# Editing a nanobody against a Leuconostoc helix-turn-helix protein

The target is a helix-turn-helix domain-containing protein from Leuconostoc.

Target sequence: MNRLKELREKQKISLAKLSKILKNKYSQNPSPQTLMRYEKEENQPRTDIFESLADYFDVDPEYLVGWSDIKRKNAQ

Starting nanobody, numbered sequentially along its chain: QLQLVESGGGLVQAGGSMRLSCAASGSISTYVMGWHRQAPGKQRELVAAILFTAIKYDDSVKGRFTISRDNTKNTVYLQMNSLKVEDTAVYYCARSQNVGFANAYWGQGTQVTVSS

Every structure, gain, loss and tie described here is computed rather than measured.

Design 1. The predicted binding outcome for V32->S in CDR1 with L51->N in CDR2, compared with the starting nanobody, is a loss. Binder V32 rests on target W67, and L51 on target Q44, V65 and W67. Both new side chains hydrogen-bond to Q44, and the backbone of binder V99 gains a bond to W67, but S32 leaves W67 and N51 leaves V65. The added bonds apparently cannot repay the lost nonpolar contact. The start remains the incumbent, the best design so far, on which each new design is built.

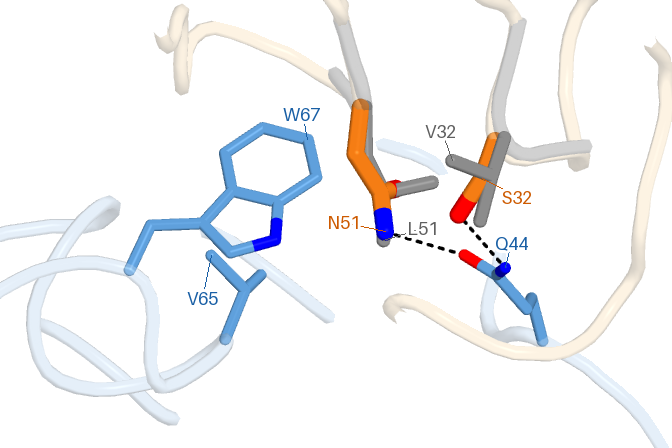
V32->S and L51->N beside target Q44, V65 and W67, with old side chains gray, new ones orange and target residues blue. Throughout, dashed lines are the polar contacts of just the one model drawn; the discussion ignores those that don't recur across predictions.

Design 2. A54->Y in CDR2 is predicted to make the nanobody a far looser binder than the incumbent. The alanine nestles among target P61, E62, V65 and W67, whereas the tyrosine variant cannot be placed with confidence. A space suited to a methyl group probably has no room for a ring.

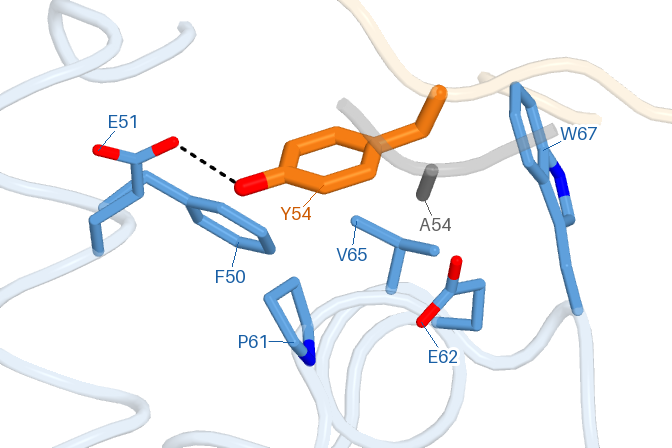
A54->Y among target F50, E51, P61, E62, V65 and W67.

Design 3. With A49->D in CDR2 and Q97->G in CDR3, the modelled interaction loses strength against the incumbent. D49 still meets target W67, but G97 drops the backbone hydrogen bond to target Q44. Other contacts rearrange: binder N98 loses its bond to target E41, for example, while binder F101 settles against E41 and Q44. Either a carboxylate beside an aromatic ring or a more flexible CDR3 could be responsible.

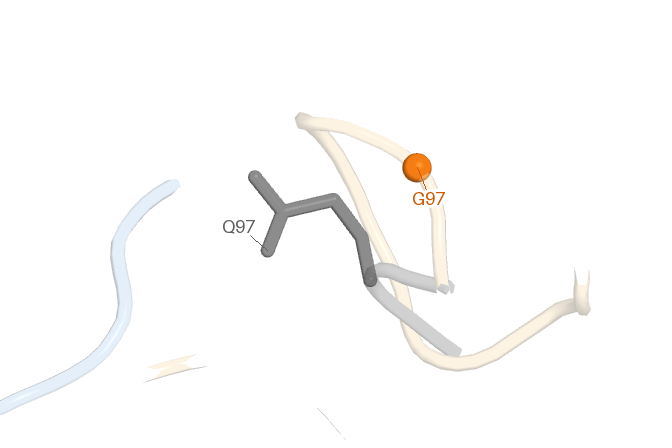
Q97->G, with the old binder laid onto the new pose and no target residue near enough to draw.

Design 4. Following I50->L in CDR2, predicted affinity decreases relative to the incumbent. Both isomers only graze target W67, yet binder N98 and V99 lose their contacts with target E41. Moving the side chain's branch point may alter the nanobody's own packing and so displace CDR3.

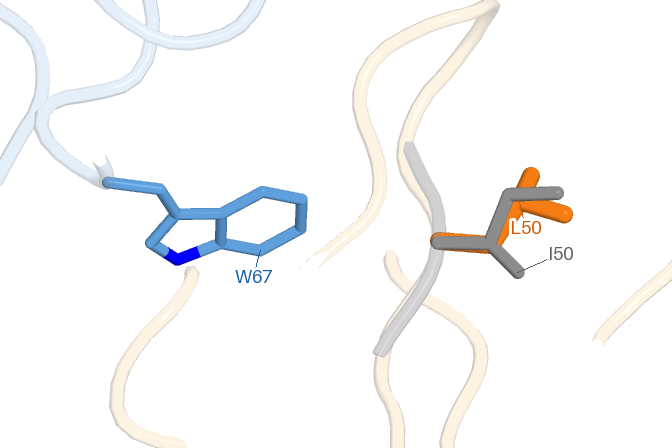
I50->L near target W67.

Design 5. The edit is I55->W in CDR2, and the computed verdict is a loss. I55 hydrogen-bonds to target E62 through its backbone, while W55 merely brushes E62 and target W67. Even a backbone bond can depend on the side chain, here perhaps because the double ring nudges the main chain out of position.

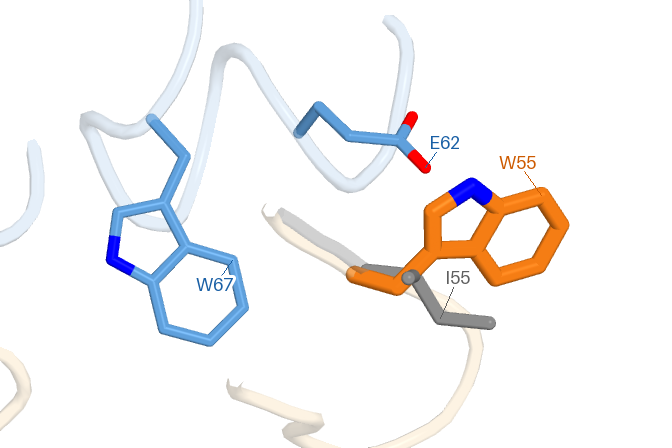
I55->W beside target E62 and W67.

Design 6. For the K56->I variant in CDR2, we'd expect weaker binding than the incumbent's. Both side chains lie against target W67, so the contacts do not explain the difference. One possibility is that lysine's long, positively charged chain suits the electron-rich ring better than a short, branched one.

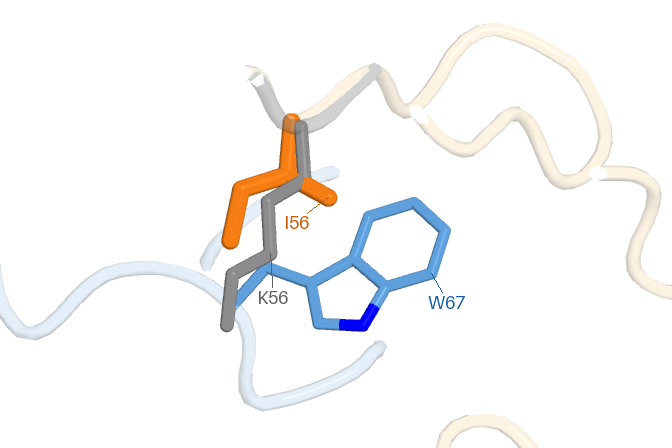
K56->I next to target W67.

Design 7. The predicted outcome for T30->N in CDR1, set against the incumbent, is a gain. Threonine skims target Q44, P45 and R46, and asparagine extends that light touch to target T47. A polar amide is plausible at this rim of the interface, though such faint contacts offer no firm explanation. The edit is carried forward.

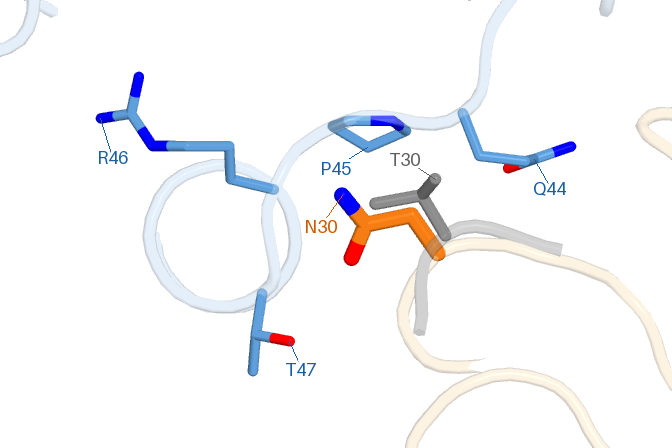
T30->N near target Q44, P45, R46 and T47.

Design 8. Together, I55->L in CDR2 and Q97->K in CDR3 are predicted to give a tighter binder than the incumbent. L55 preserves the backbone hydrogen bond to target E62. K97 keeps its own backbone bond to target Q44 but gives up the glutamine's bond to the Q44 backbone. Lysine's charge may suit the nearby acidic target residues E41 and E42, although this design cannot divide the credit. Both edits join N30 in the incumbent.

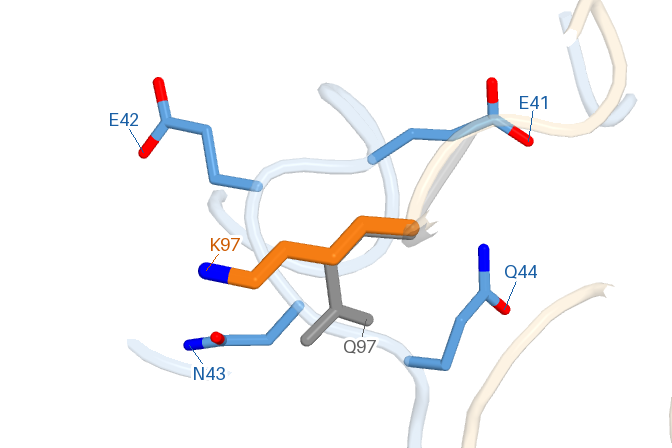
Q97->K alongside target E41, E42, N43 and Q44.

Design 9. With F52->I in CDR2 and V99->L in CDR3, the computed interaction is weaker than the incumbent's. I52 covers target P45, T47 and F50, as the phenylalanine does. L99 keeps target M1, E41 and W67 and also reaches N2 and V65, but binder N98 loses its hydrogen bond to E41. Touching more residues need not mean fitting better, and either edit could carry the cost.

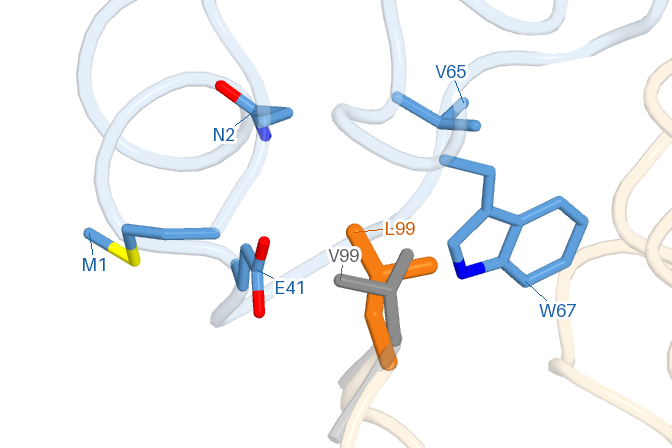
V99->L among target M1, N2, E41, V65 and W67.

Design 10. After L51->Y and L55->T, both in CDR2, predicted affinity falls far below the incumbent's. T55 retains the backbone bond to target E62, and Y51 adds target F50 to the leucine's partners. However, binder A54, N98 and V99 lose contacts with target V65, E41 and M1, respectively. The larger ring may prop the surfaces apart, though a cost from T55 cannot be excluded.

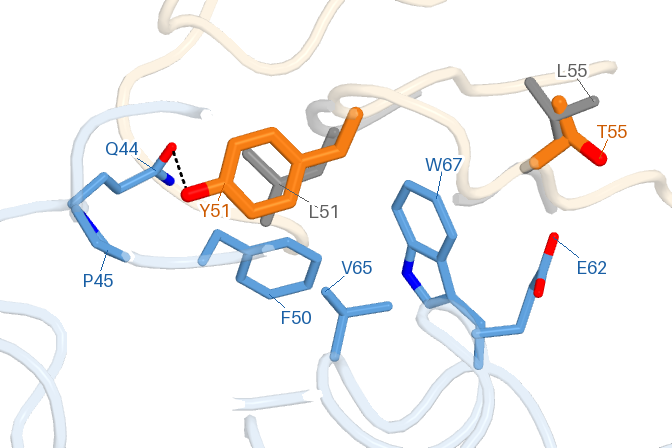
L51->Y and L55->T with target Q44, P45, F50, E62, V65 and W67.

Design 11. The edit is V32->Y in CDR1, and the computed verdict is a large loss. Tyrosine leans on target W67 just as valine does, but binder L51 parts from target Q44, N98 loses its bond to target E41, and V99 leaves target M1. This time a single edit causes the disruption, which suggests that extra bulk here pushes neighboring loops off their partners.

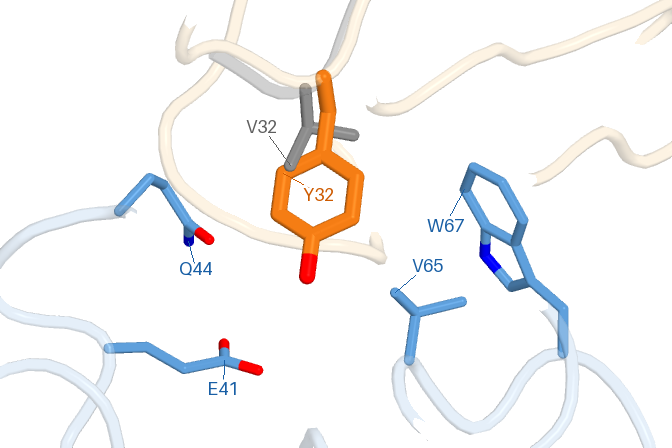
V32->Y beside target E41, Q44, V65 and W67.

Design 12. For the V99->T variant in CDR3, we'd expect stronger binding than the incumbent's. Valine simply sits against target M1, E41 and W67. Threonine stays against E41 and W67, hydrogen-bonds to the backbone of M1, and bonds to E41 through both its side chain and its backbone. Swapping a methyl for a hydroxyl seems to satisfy these polar partners with almost no change of shape. The incumbent now includes T99.

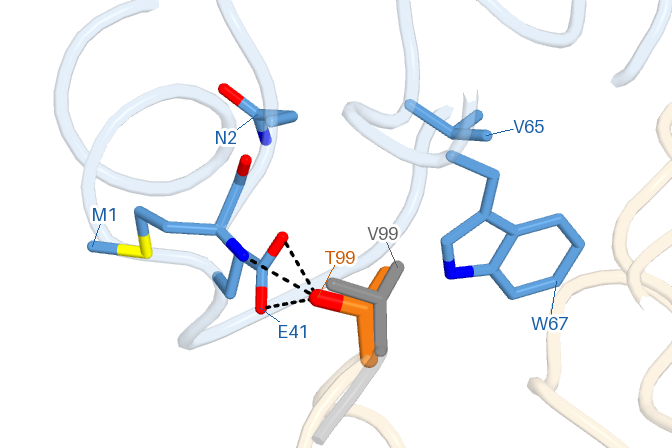
V99->T among target M1, N2, E41, V65 and W67.

Design 13. The predicted outcome for N98->R in CDR3, compared with the incumbent, is a wash. Asparagine hydrogen-bonds to target E41, whereas arginine lies along E41 and bonds to the backbone of target K40. One bond appears to substitute for the other, with no evident benefit from the added charge. The incumbent keeps N98.

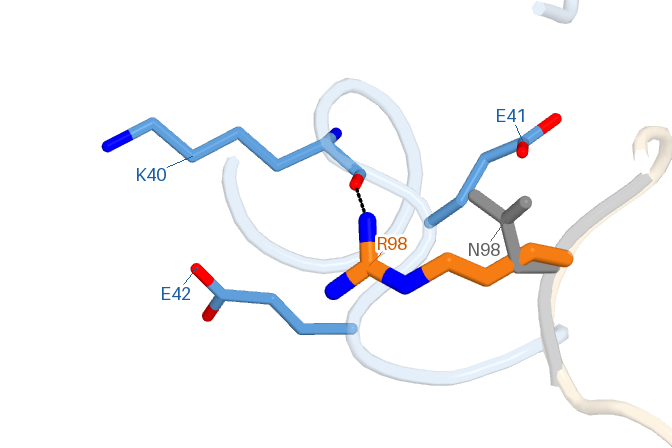
N98->R near target K40, E41 and E42.

Design 14. K97->Q, which restores the starting residue in CDR3, is predicted to make a looser binder than the incumbent. The backbone bond to target Q44 survives, but the contact that K97 now makes with target E42 disappears, and binder N98 touches target E41 without bonding to it. This isolates one edit from design 8 and supports the idea that lysine suits this acidic loop. K97 stays.

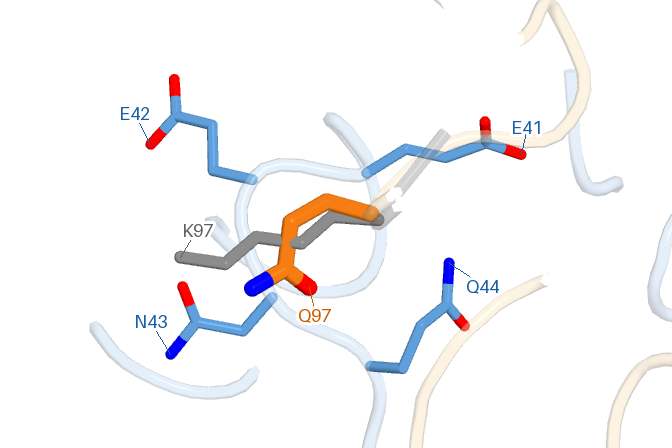
K97->Q alongside target E41, E42, N43 and Q44.

Design 15. The modelled interaction of the F52->T variant in CDR2 loses strength against the incumbent. Phenylalanine spans target P45, T47 and F50, while threonine reaches only F50. The short, polar side chain probably leaves too much of this patch uncovered.

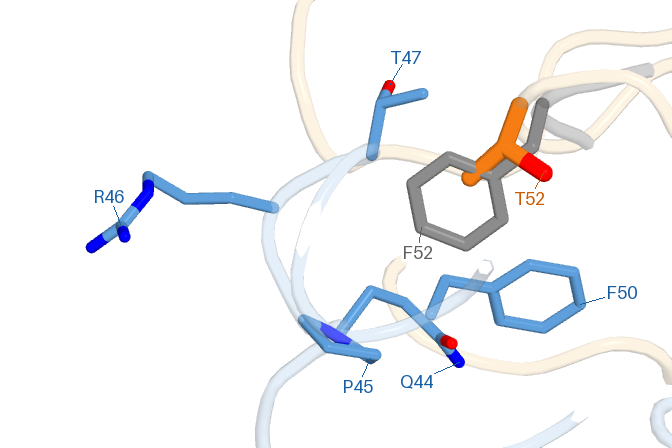
F52->T beside target Q44, P45, R46, T47 and F50.

Design 16. Following N30->Y in CDR1 and A54->W in CDR2, predicted affinity decreases sharply from the incumbent's. Y30 remains peripheral and no longer grazes target T47. W54 gains target T47 and F50 but leaves W67, while binder L51 loses target V65 and binder F52 loses target P45 and T47. The tryptophan seems to crowd out its neighbors, in keeping with design 2, although Y30 may share the blame.

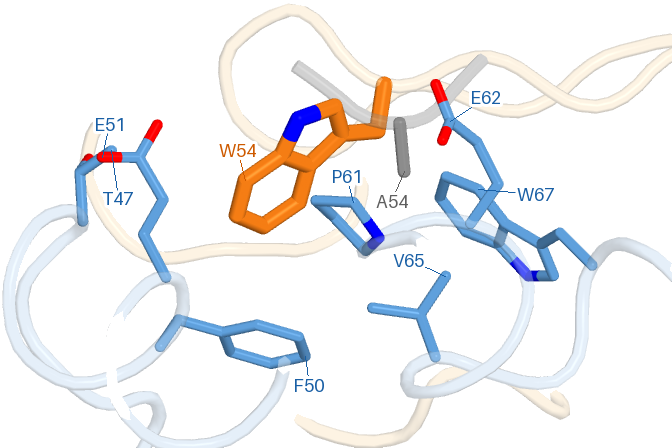
A54->W among target T47, F50, E51, P61, E62, V65 and W67.

Design 17. The edits are F52->L and L55->Y in CDR2, and the computed verdict is neutral. Leucine still spans target P45, T47 and F50, Y55 holds the backbone bond to target E62, and binder N30 gains a hydrogen bond to the backbone of P45. Both positions may tolerate changes that preserve their contacts, or the two effects may cancel. Neither edit is kept.

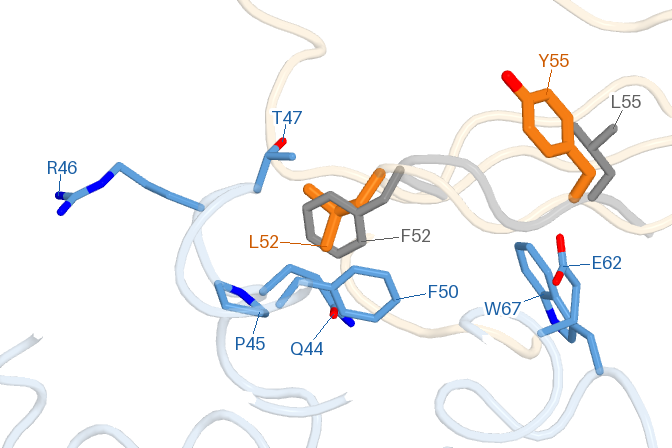
F52->L and L55->Y with target residues including P45, T47, F50, E62 and W67.

Design 18. For the T99->I variant in CDR3, we'd expect binding to be far weaker than the incumbent's. Isoleucine touches target M1 and W67, but the threonine's hydrogen bonds to M1 and target E41 vanish, along with its packing against E41. Taken with design 12, this points to the small, hydroxyl-bearing side chain as the source of threonine's advantage.

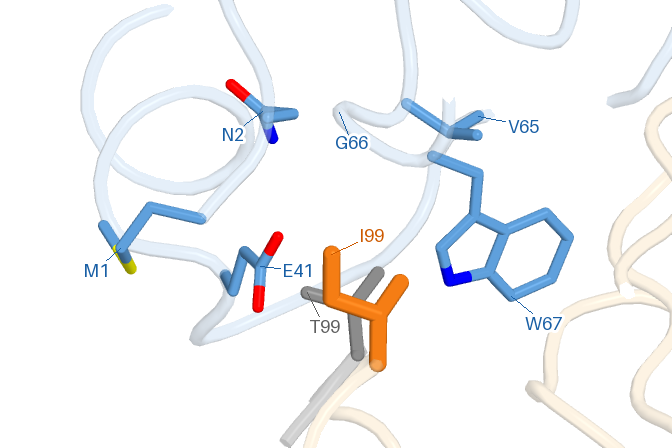
T99->I among target M1, N2, E41, V65, G66 and W67.

The best design overall is design 12, which carries T30->N, I55->L, Q97->K and V99->T. It is predicted to bind far better than the start, and its interface is modelled with confidence.

Final sequence: QLQLVESGGGLVQAGGSMRLSCAASGSISNYVMGWHRQAPGKQRELVAAILFTALKYDDSVKGRFTISRDNTKNTVYLQMNSLKVEDTAVYYCARSKNTGFANAYWGQGTQVTVSS

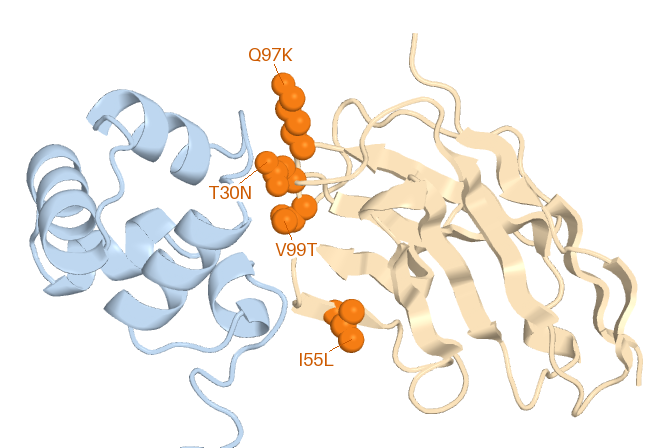
The whole final complex, with the target pale blue, the binder pale orange and the side chains that differ from the start as orange spheres.

The predictions favor a binder that surrounds target W67 and neighboring V65 with closely fitting side chains. Binder V32, A49, L51 and A54 supply small or medium nonpolar groups, and at 56 lysine fares better against W67 than isoleucine. Position 52 appears to need a hydrophobic side chain that spans target P45, T47 and F50, with phenylalanine retained and leucine a possible alternative. Position 55 works through its backbone bond to target E62, and leucine's own contribution there is never isolated.

Along the target's loop from E41 to Q44, the predictions favor polar partners: lysine at binder position 97, a hydrogen-bond donor such as asparagine or arginine at 98, and especially threonine at 99, which links target M1 and E41. Asparagine at binder position 30 helps at the rim, for unclear reasons.

They disfavor large aromatic rings at binder positions 32 and 54, and probably 51, as well as tryptophan at 55, leucine at 50 and a purely nonpolar side chain at 99. Polar replacements at 32, 49 and 51 also fare poorly, though they are tried only in paired edits. Overall, new hydrogen bonds seem to pay best when the existing fit is preserved.